Interviewer: What is the target, and where does the binder sit on it?

Designer: It is the delta subunit of bacterial ATP synthase. A 74-residue minibinder lays two helices against a mostly helical site that mixes hydrophobic, polar and charged side chains. All structures and outcomes here are predictions, with no affinity measurements behind them.

Interviewer: The target sequence is: MLAQEVARKYAQALFMAVQEKGLIDIAYEQLEDLRKFIEKDNTLLNFLKAPQVLEENKIALMRDVFGKRLERLFIEFLVVLIVKHRMAHLAKIIDDFIRLVEAEKGIARATVIVANPLDDDQRQNLITRLAAKTDLTVQLEVKVDAGILGGMIVILHDEIIDGSVHHELEMIKKQLAKVKVV

The starting binder is: NHGATDEEVAEARRRLRALGPHLRRLHAQLARFIREDPGDGSPEEVEEIIERVRRILIRIYRQYEAQLIRELNQ

Structure prediction before any mutation:
């Protein structure tokens, strides 16, 4: 089974269990926080993947670290991943689960990359325009990257809308490469 | 002869020396995480959890040390 299919299967199973128990809002919050923690530093994930560490110690650590922070269902799900040797897929499983929750809740996640920070008015205007186009609730994440020459890059539902000057120059270059000289 | 060579002993020592710093970094990461988001835990409960995490990591270190000693005696 492909690694993407394994992660998708576990995410779907978790989503069904969460939906059955009425925990969707709590799951969205807690698993988003777990995702951010794992992305910040790989040390815990690398530890949980290590075959030199006995399963009982991995499980004890997970229960102590997350016992006050995660619903019991999510702790037991993590225990299943440890026992089944699937911890390498944890980040992808959480990403796939969050996508399922967002689809259920009608949320569109948008990332905007800009050369300079947006003020509050610019941020709100962008949210309003994206919400109008999608008919969804928009959650906006703004990233500053001085490496773009101007404009903005908007990522919405894995679709990239590239308004940077670099993109325009590449499109002109591509069109010029298609012109034959006699 | 089942005794360990000098090179095998040196390699075991290198592995053990490398493990300590990794576990200390992990403990620091987990302690910071727990303190930054204590849930409904009191300050005393938070520090008790952090101490339990430390004890688990020490147990892992001791188990690895014991494994290396067993390998050297083979």
């Amino acid at each position: 089974m492909l690694a993407q299919e394994v992660a998708r299967k576990y995410a779907q199973a978790l989503f069904m269990a969460v939906q059955e128990k009425g925990l969707i809002d709590i799951a969205y919050e807690q698993l988003e926080d777990l995702r951010k923690f794992i992305e910040k530093d790989n040390t815990l994930l690398n530890f949980l993947k290590a075959p030199q560490v006995l399963e009982e110690n991995k499980i004890a650590l997970m229960r102590d670290v997350f016992g006050k922070r995660l619903e019991r269902l999510f702790i037991e799900f993590l225990v299943v991943l440890i026992v089944k040797h699937r911890m390498a897929h944890l980040a992808k499983i959480i990403d796939d689960f969050i996508r399922l929750v967002e689809a259920e809740k009608g949320i569109a996640r948008a990332t905007v990359i800009v050369a300079n920070p947006l003020d509050d008015d610019q941020r709100q205007n962008l949210i309003t325009r994206l919400a109008a186009k999608t008919d969804l609730t928009v959650q906006l994440e703004v990233k500053v990257d001085a490496g773009i020459l101007g404009g903005m890059i908007v990522i919405l539902h894995d679709e990239i809308i590239d308004g940077s000057v670099h993109h325009e120059l590449e499109m002109i270059k591509k069109q010029l490469a298609k012109v034959k000289v006699v | 002869n089942h005794g360990a060579t000098d090179e095998e002993v040196a390699e075991a020592r290198r592995r053990l020396r490398a493990l300590g710093p990794h576990l200390r970094r992990l403990h620091a990461q987990l302690a910071r995480f727990i303190r930054e988001d204590p849930g409904d835990g009191s300050p005393e409960e938070v520090e008790e959890i952090i101490e339990r995490v430390r004890r688990i990591l020490i147990r892992i270190y001791r188990q690895y040390e014991a494994q290396l000693i067993r390998e050297l005696n083979q």

How does the binder mutation p.Arg59Gln, in helix 2, fare?

Designer: It is predicted to be harmless, with no real gain. Arg59 hydrogen-bonds to target Asn57. Glutamine could do so in principle, but its placement is uncertain. The parent sequence, meaning the best design so far, stays the same.

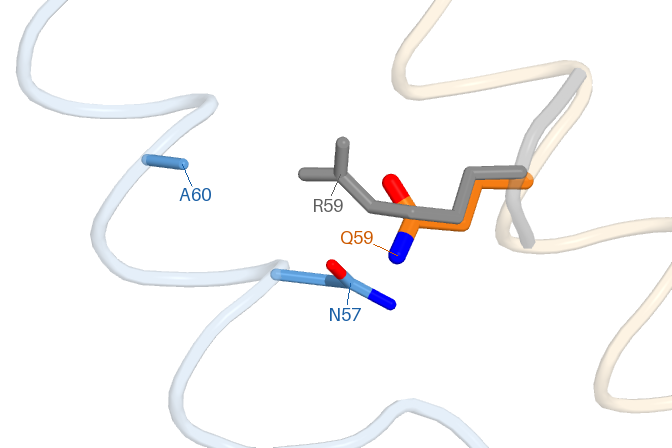
Binder p.Arg59Gln beside target Asn57 and Ala60, with the old side chain gray, the new one orange and target residues blue. Here and below, any dashes link polar atoms that lie close in one sampled model; only those that persist from model to model count as bonds in the text.

Interviewer: What about p.Asp40Glu, in the loop between the helices?

Designer: The prediction is neutral, so it is not kept. Asp40 only grazes target Lys68, and the mutant has no reliable geometry. Retaining the charge at such a marginal contact probably changes little.

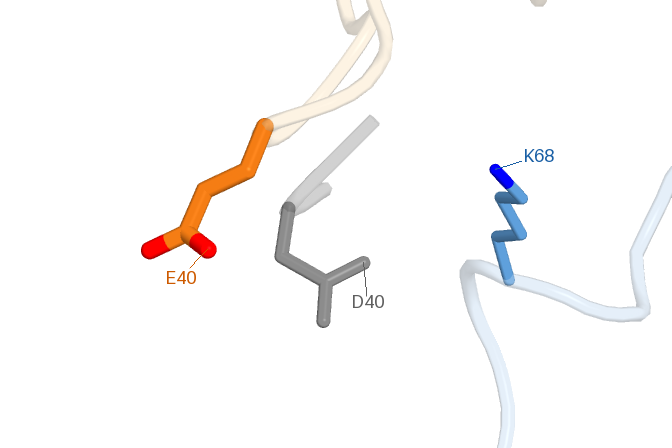
Binder p.Asp40Glu near target Lys68.

Interviewer: And p.Arg52Ala, in helix 2?

Designer: This mutant is predicted to be harmless, though no better, and is set aside. Arg52 lies against target Asp64 and forms a salt bridge with it, whereas alanine hardly reaches it. Meanwhile, binder Gln29 gains a hydrogen bond to the backbone of target Leu44. Either that compensates, or the bridge may be worth little.

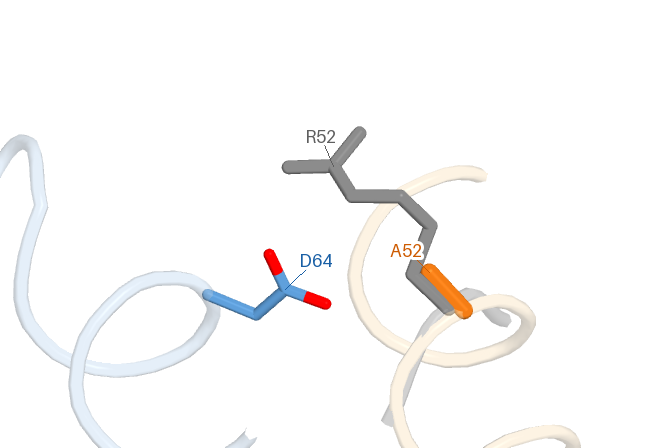
Binder p.Arg52Ala opposite target Asp64.

Interviewer: What does p.Phe33Arg do in helix 1?

Designer: It is predicted to be harmful, so Phe33 stays. The ring nestles against target Phe37, Val65, Phe66 and Arg69. The mutant cannot be placed with confidence, but a positive charge would likely be unwelcome among hydrophobic groups and beside another arginine.

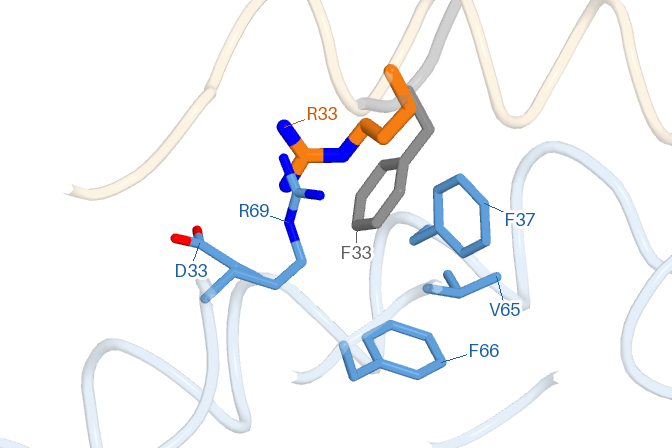
Binder p.Phe33Arg among target Phe37, Val65, Phe66 and Arg69.

Interviewer: How about p.Glu45Tyr, in helix 2?

Designer: Harmful, according to the prediction, and it is dropped. Glu45 just brushes target Lys68, and where tyrosine would sit is unclear. Losing an attraction between opposite charges might matter, but so faint a contact does not settle it.

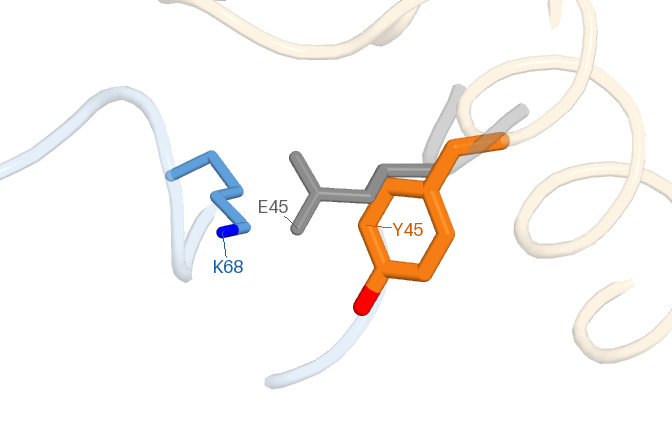
Binder p.Glu45Tyr, laid onto the parent's pose, near target Lys68.

Interviewer: Back in the loop, what comes of p.Gly41Glu?

Designer: It is predicted to be helpful, and this mutant becomes the parent sequence. Glycine makes no lasting contact with the target, while glutamate rests against target Lys68 and forms a salt bridge with Arg69. An acid seems well matched to this basic target loop. Binder Gln29 also gains a hydrogen bond to the backbone of target Leu44.

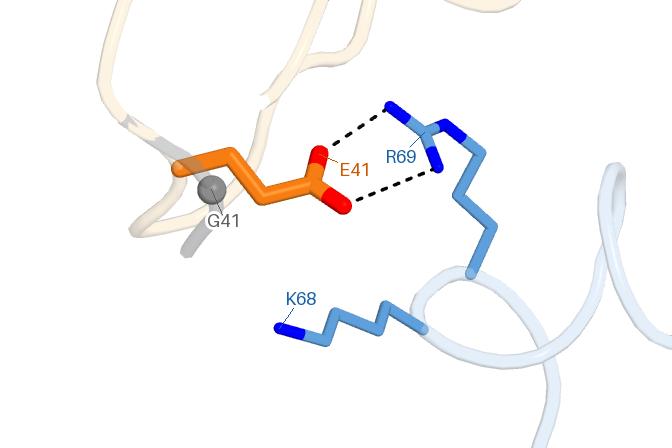
Binder p.Gly41Glu with target Lys68 and Arg69.

Interviewer: On that parent, what follows from p.Val53Phe, in helix 2?

Designer: The expected effect is harmful, so valine remains. Binder Val53 sits against target Leu61. The mutant's arrangement is unresolved, but the ring may simply be too bulky for a space that suits valine.

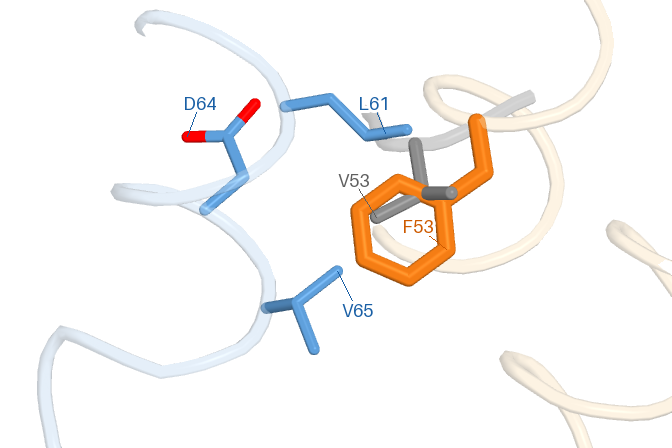
Binder p.Val53Phe facing target Leu61, Asp64 and Val65.

Interviewer: What about p.Arg59Gln with binder Glu41 present?

Designer: Here it is predicted to be harmful, and Arg59 is retained. Arginine's hydrogen bond to target Asn57 is again at stake, and again there is no dependable picture of the glutamine. The contacts do not explain why the same mutation is neutral in the starting binder.

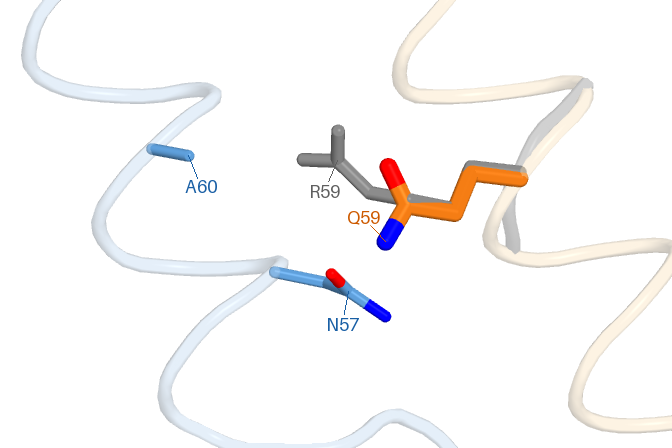
Binder p.Arg59Gln next to target Asn57 and Ala60.

Interviewer: Further along helix 2, how does p.Tyr64Leu do?

Designer: That mutation is predicted to be harmful and is left out. Tyr64 leans on Gln52, in a target loop. Leucine's position is uncertain, though it plausibly lacks the reach and flat face that tyrosine offers.

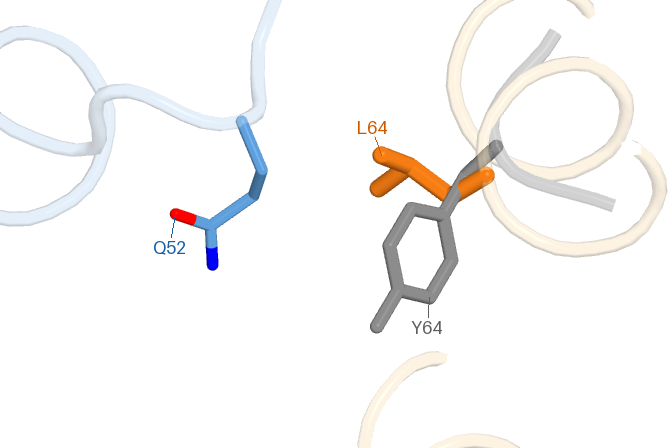
Binder p.Tyr64Leu beside target Gln52.

Interviewer: And p.Asp37Ala, in the loop?

Designer: Harmless is the prediction, with no advantage, so the parent sequence keeps Asp37. Both residues make a backbone hydrogen bond to target Arg69, which probably explains why the side chain can be trimmed.

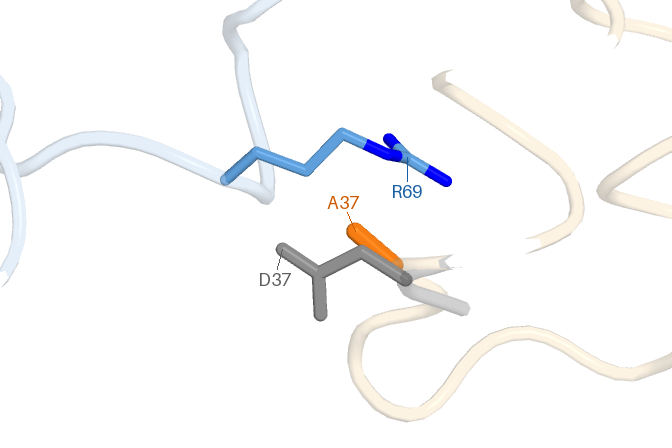
Binder p.Asp37Ala with target Arg69.

Interviewer: What happens with p.Gln29Leu, in helix 1?

Designer: It is predicted to be very helpful and joins Glu41 in the parent sequence. Gln29 touches target Phe37 and Asp41, and hydrogen-bonds to the target backbone at Asp41 and Leu44. Leucine keeps the packing and gives up those bonds. A likely reading is that a nonpolar side chain suits the Phe37 ring better, while glutamine's bonds do little more than repay the cost of shedding water.

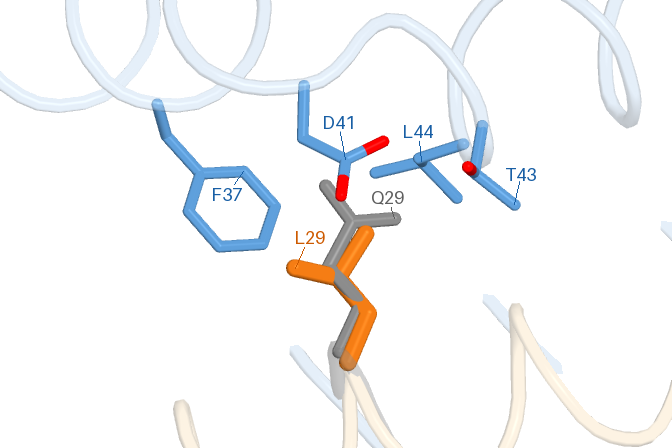
Binder p.Gln29Leu among target Phe37, Asp41, Thr43 and Leu44.

Interviewer: In the same helix, what of p.Ile34Asp?

Designer: This one is predicted to be severely harmful, and Ile34 stays. Isoleucine lies along target Arg69 and makes a backbone hydrogen bond to it. The mutant yields no trustworthy arrangement. Although aspartate could pair with arginine, it offers little nonpolar surface and favors helices less, and either could account for the loss.

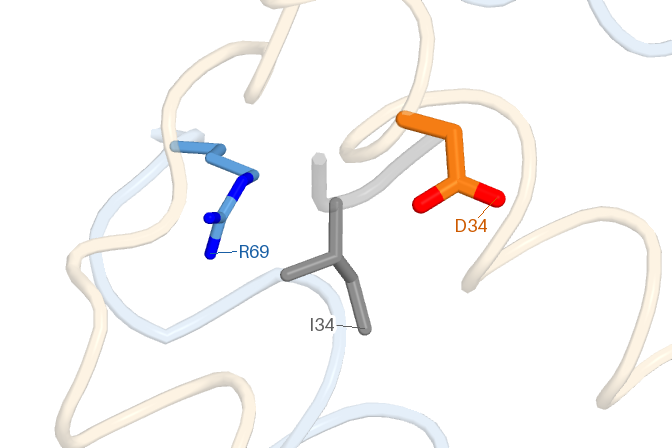
Binder p.Ile34Asp, laid onto the parent's pose, beside target Arg69.

Interviewer: How does p.Leu19Phe, earlier in helix 1, turn out?

Designer: The prediction is that it is helpful, so it is carried forward. Leu19 has no consistent partner on the target, but phenylalanine reaches target Gln52 and Val53. The larger side chain appears to extend the interface onto that loop.

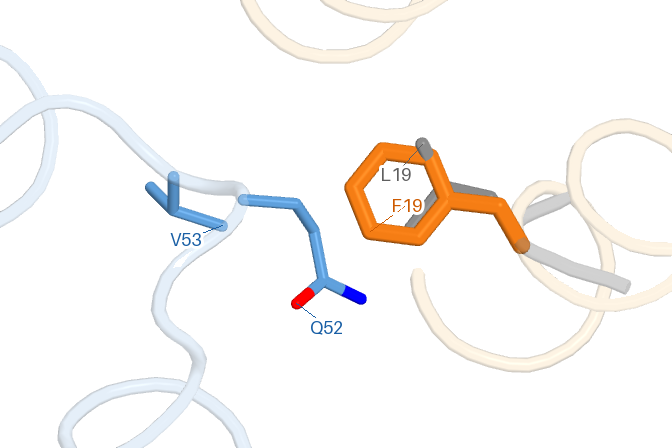
Binder p.Leu19Phe with target Gln52 and Val53.

Interviewer: What about p.Tyr64Asn, in helix 2?

Designer: It is predicted to be harmful, leaving the parent sequence unchanged. Tyrosine's packing against target Gln52 dwindles to a glancing touch. Since nonpolar leucine and polar asparagine both fall short, the ring's size and shape probably matter more than polarity.

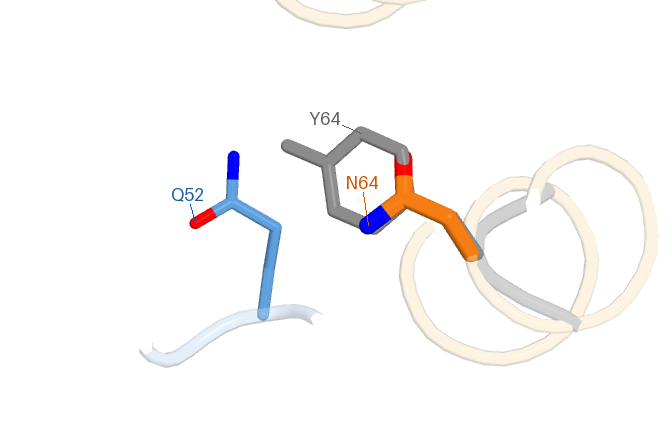
Binder p.Tyr64Asn near target Gln52.

Interviewer: And p.Ile60Ala, one helical turn away?

Designer: It is predicted to be helpful and enters the parent sequence. Ile60 contacts target Phe47, Val53 and Asn57, of which alanine keeps only Phe47. Elsewhere, binder Leu30, Ile56 and Gln63 gain contacts with target Phe37, Asn57 and Leu54, respectively, while binder Leu57 loses target Leu61. The smaller residue may let the helices settle into a better overall fit.

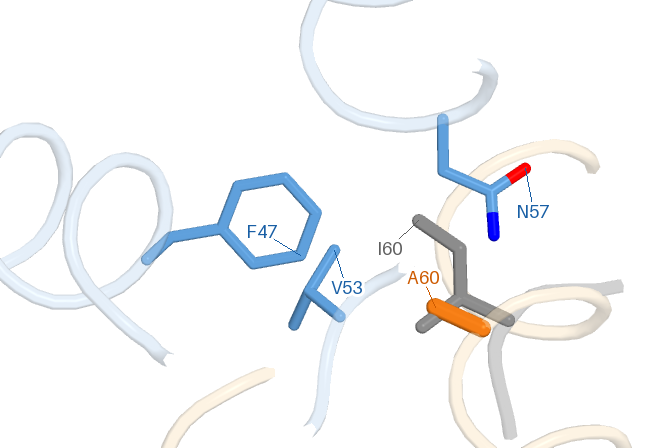
Binder p.Ile60Ala facing target Phe47, Val53 and Asn57.

Interviewer: Which design comes out best overall?

Designer: The one carrying p.Leu19Phe/p.Gln29Leu/p.Gly41Glu/p.Ile60Ala. It is predicted to be far better than the start, and its interface is modelled with confidence.

Its sequence is: NHGATDEEVAEARRRLRAFGPHLRRLHALLARFIREDPGDESPEEVEEIIERVRRILIRAYRQYEAQLIRELNQ

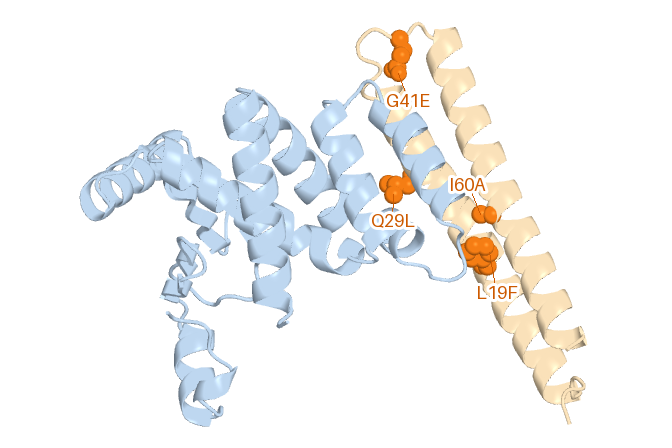
The whole final complex, with the target pale blue, the binder pale orange and side chains that differ from the start as orange spheres.

Interviewer: So what does this target want from a binder?

Designer: The predictions favor a hydrophobic center. Binder Leu26, Leu29, Leu30 and Phe33 cover the target surface formed by Phe37, Leu44, Phe47, Leu61, Val65 and Phe66, with binder Val53, Ile56 and Leu57 joining from helix 2. The preferred size varies by binder position: aromatic rings at 19 and 64 by target Gln52, valine over phenylalanine at 53, and alanine over isoleucine at 60.

Around that center, they favor binder Glu41 by target Lys68 and Arg69, binder Arg59 by target Asn57, and keeping binder Glu45. Binder positions 37, 40 and 52 tolerate the substitutions tried. The predictions argue against arginine at 33, aspartate at 34 and losing the ring at 64. Charge matching alone is a poor guide: near the same target Arg69, an acid is predicted to help at binder loop position 41 and to do great harm in place of helical Ile34.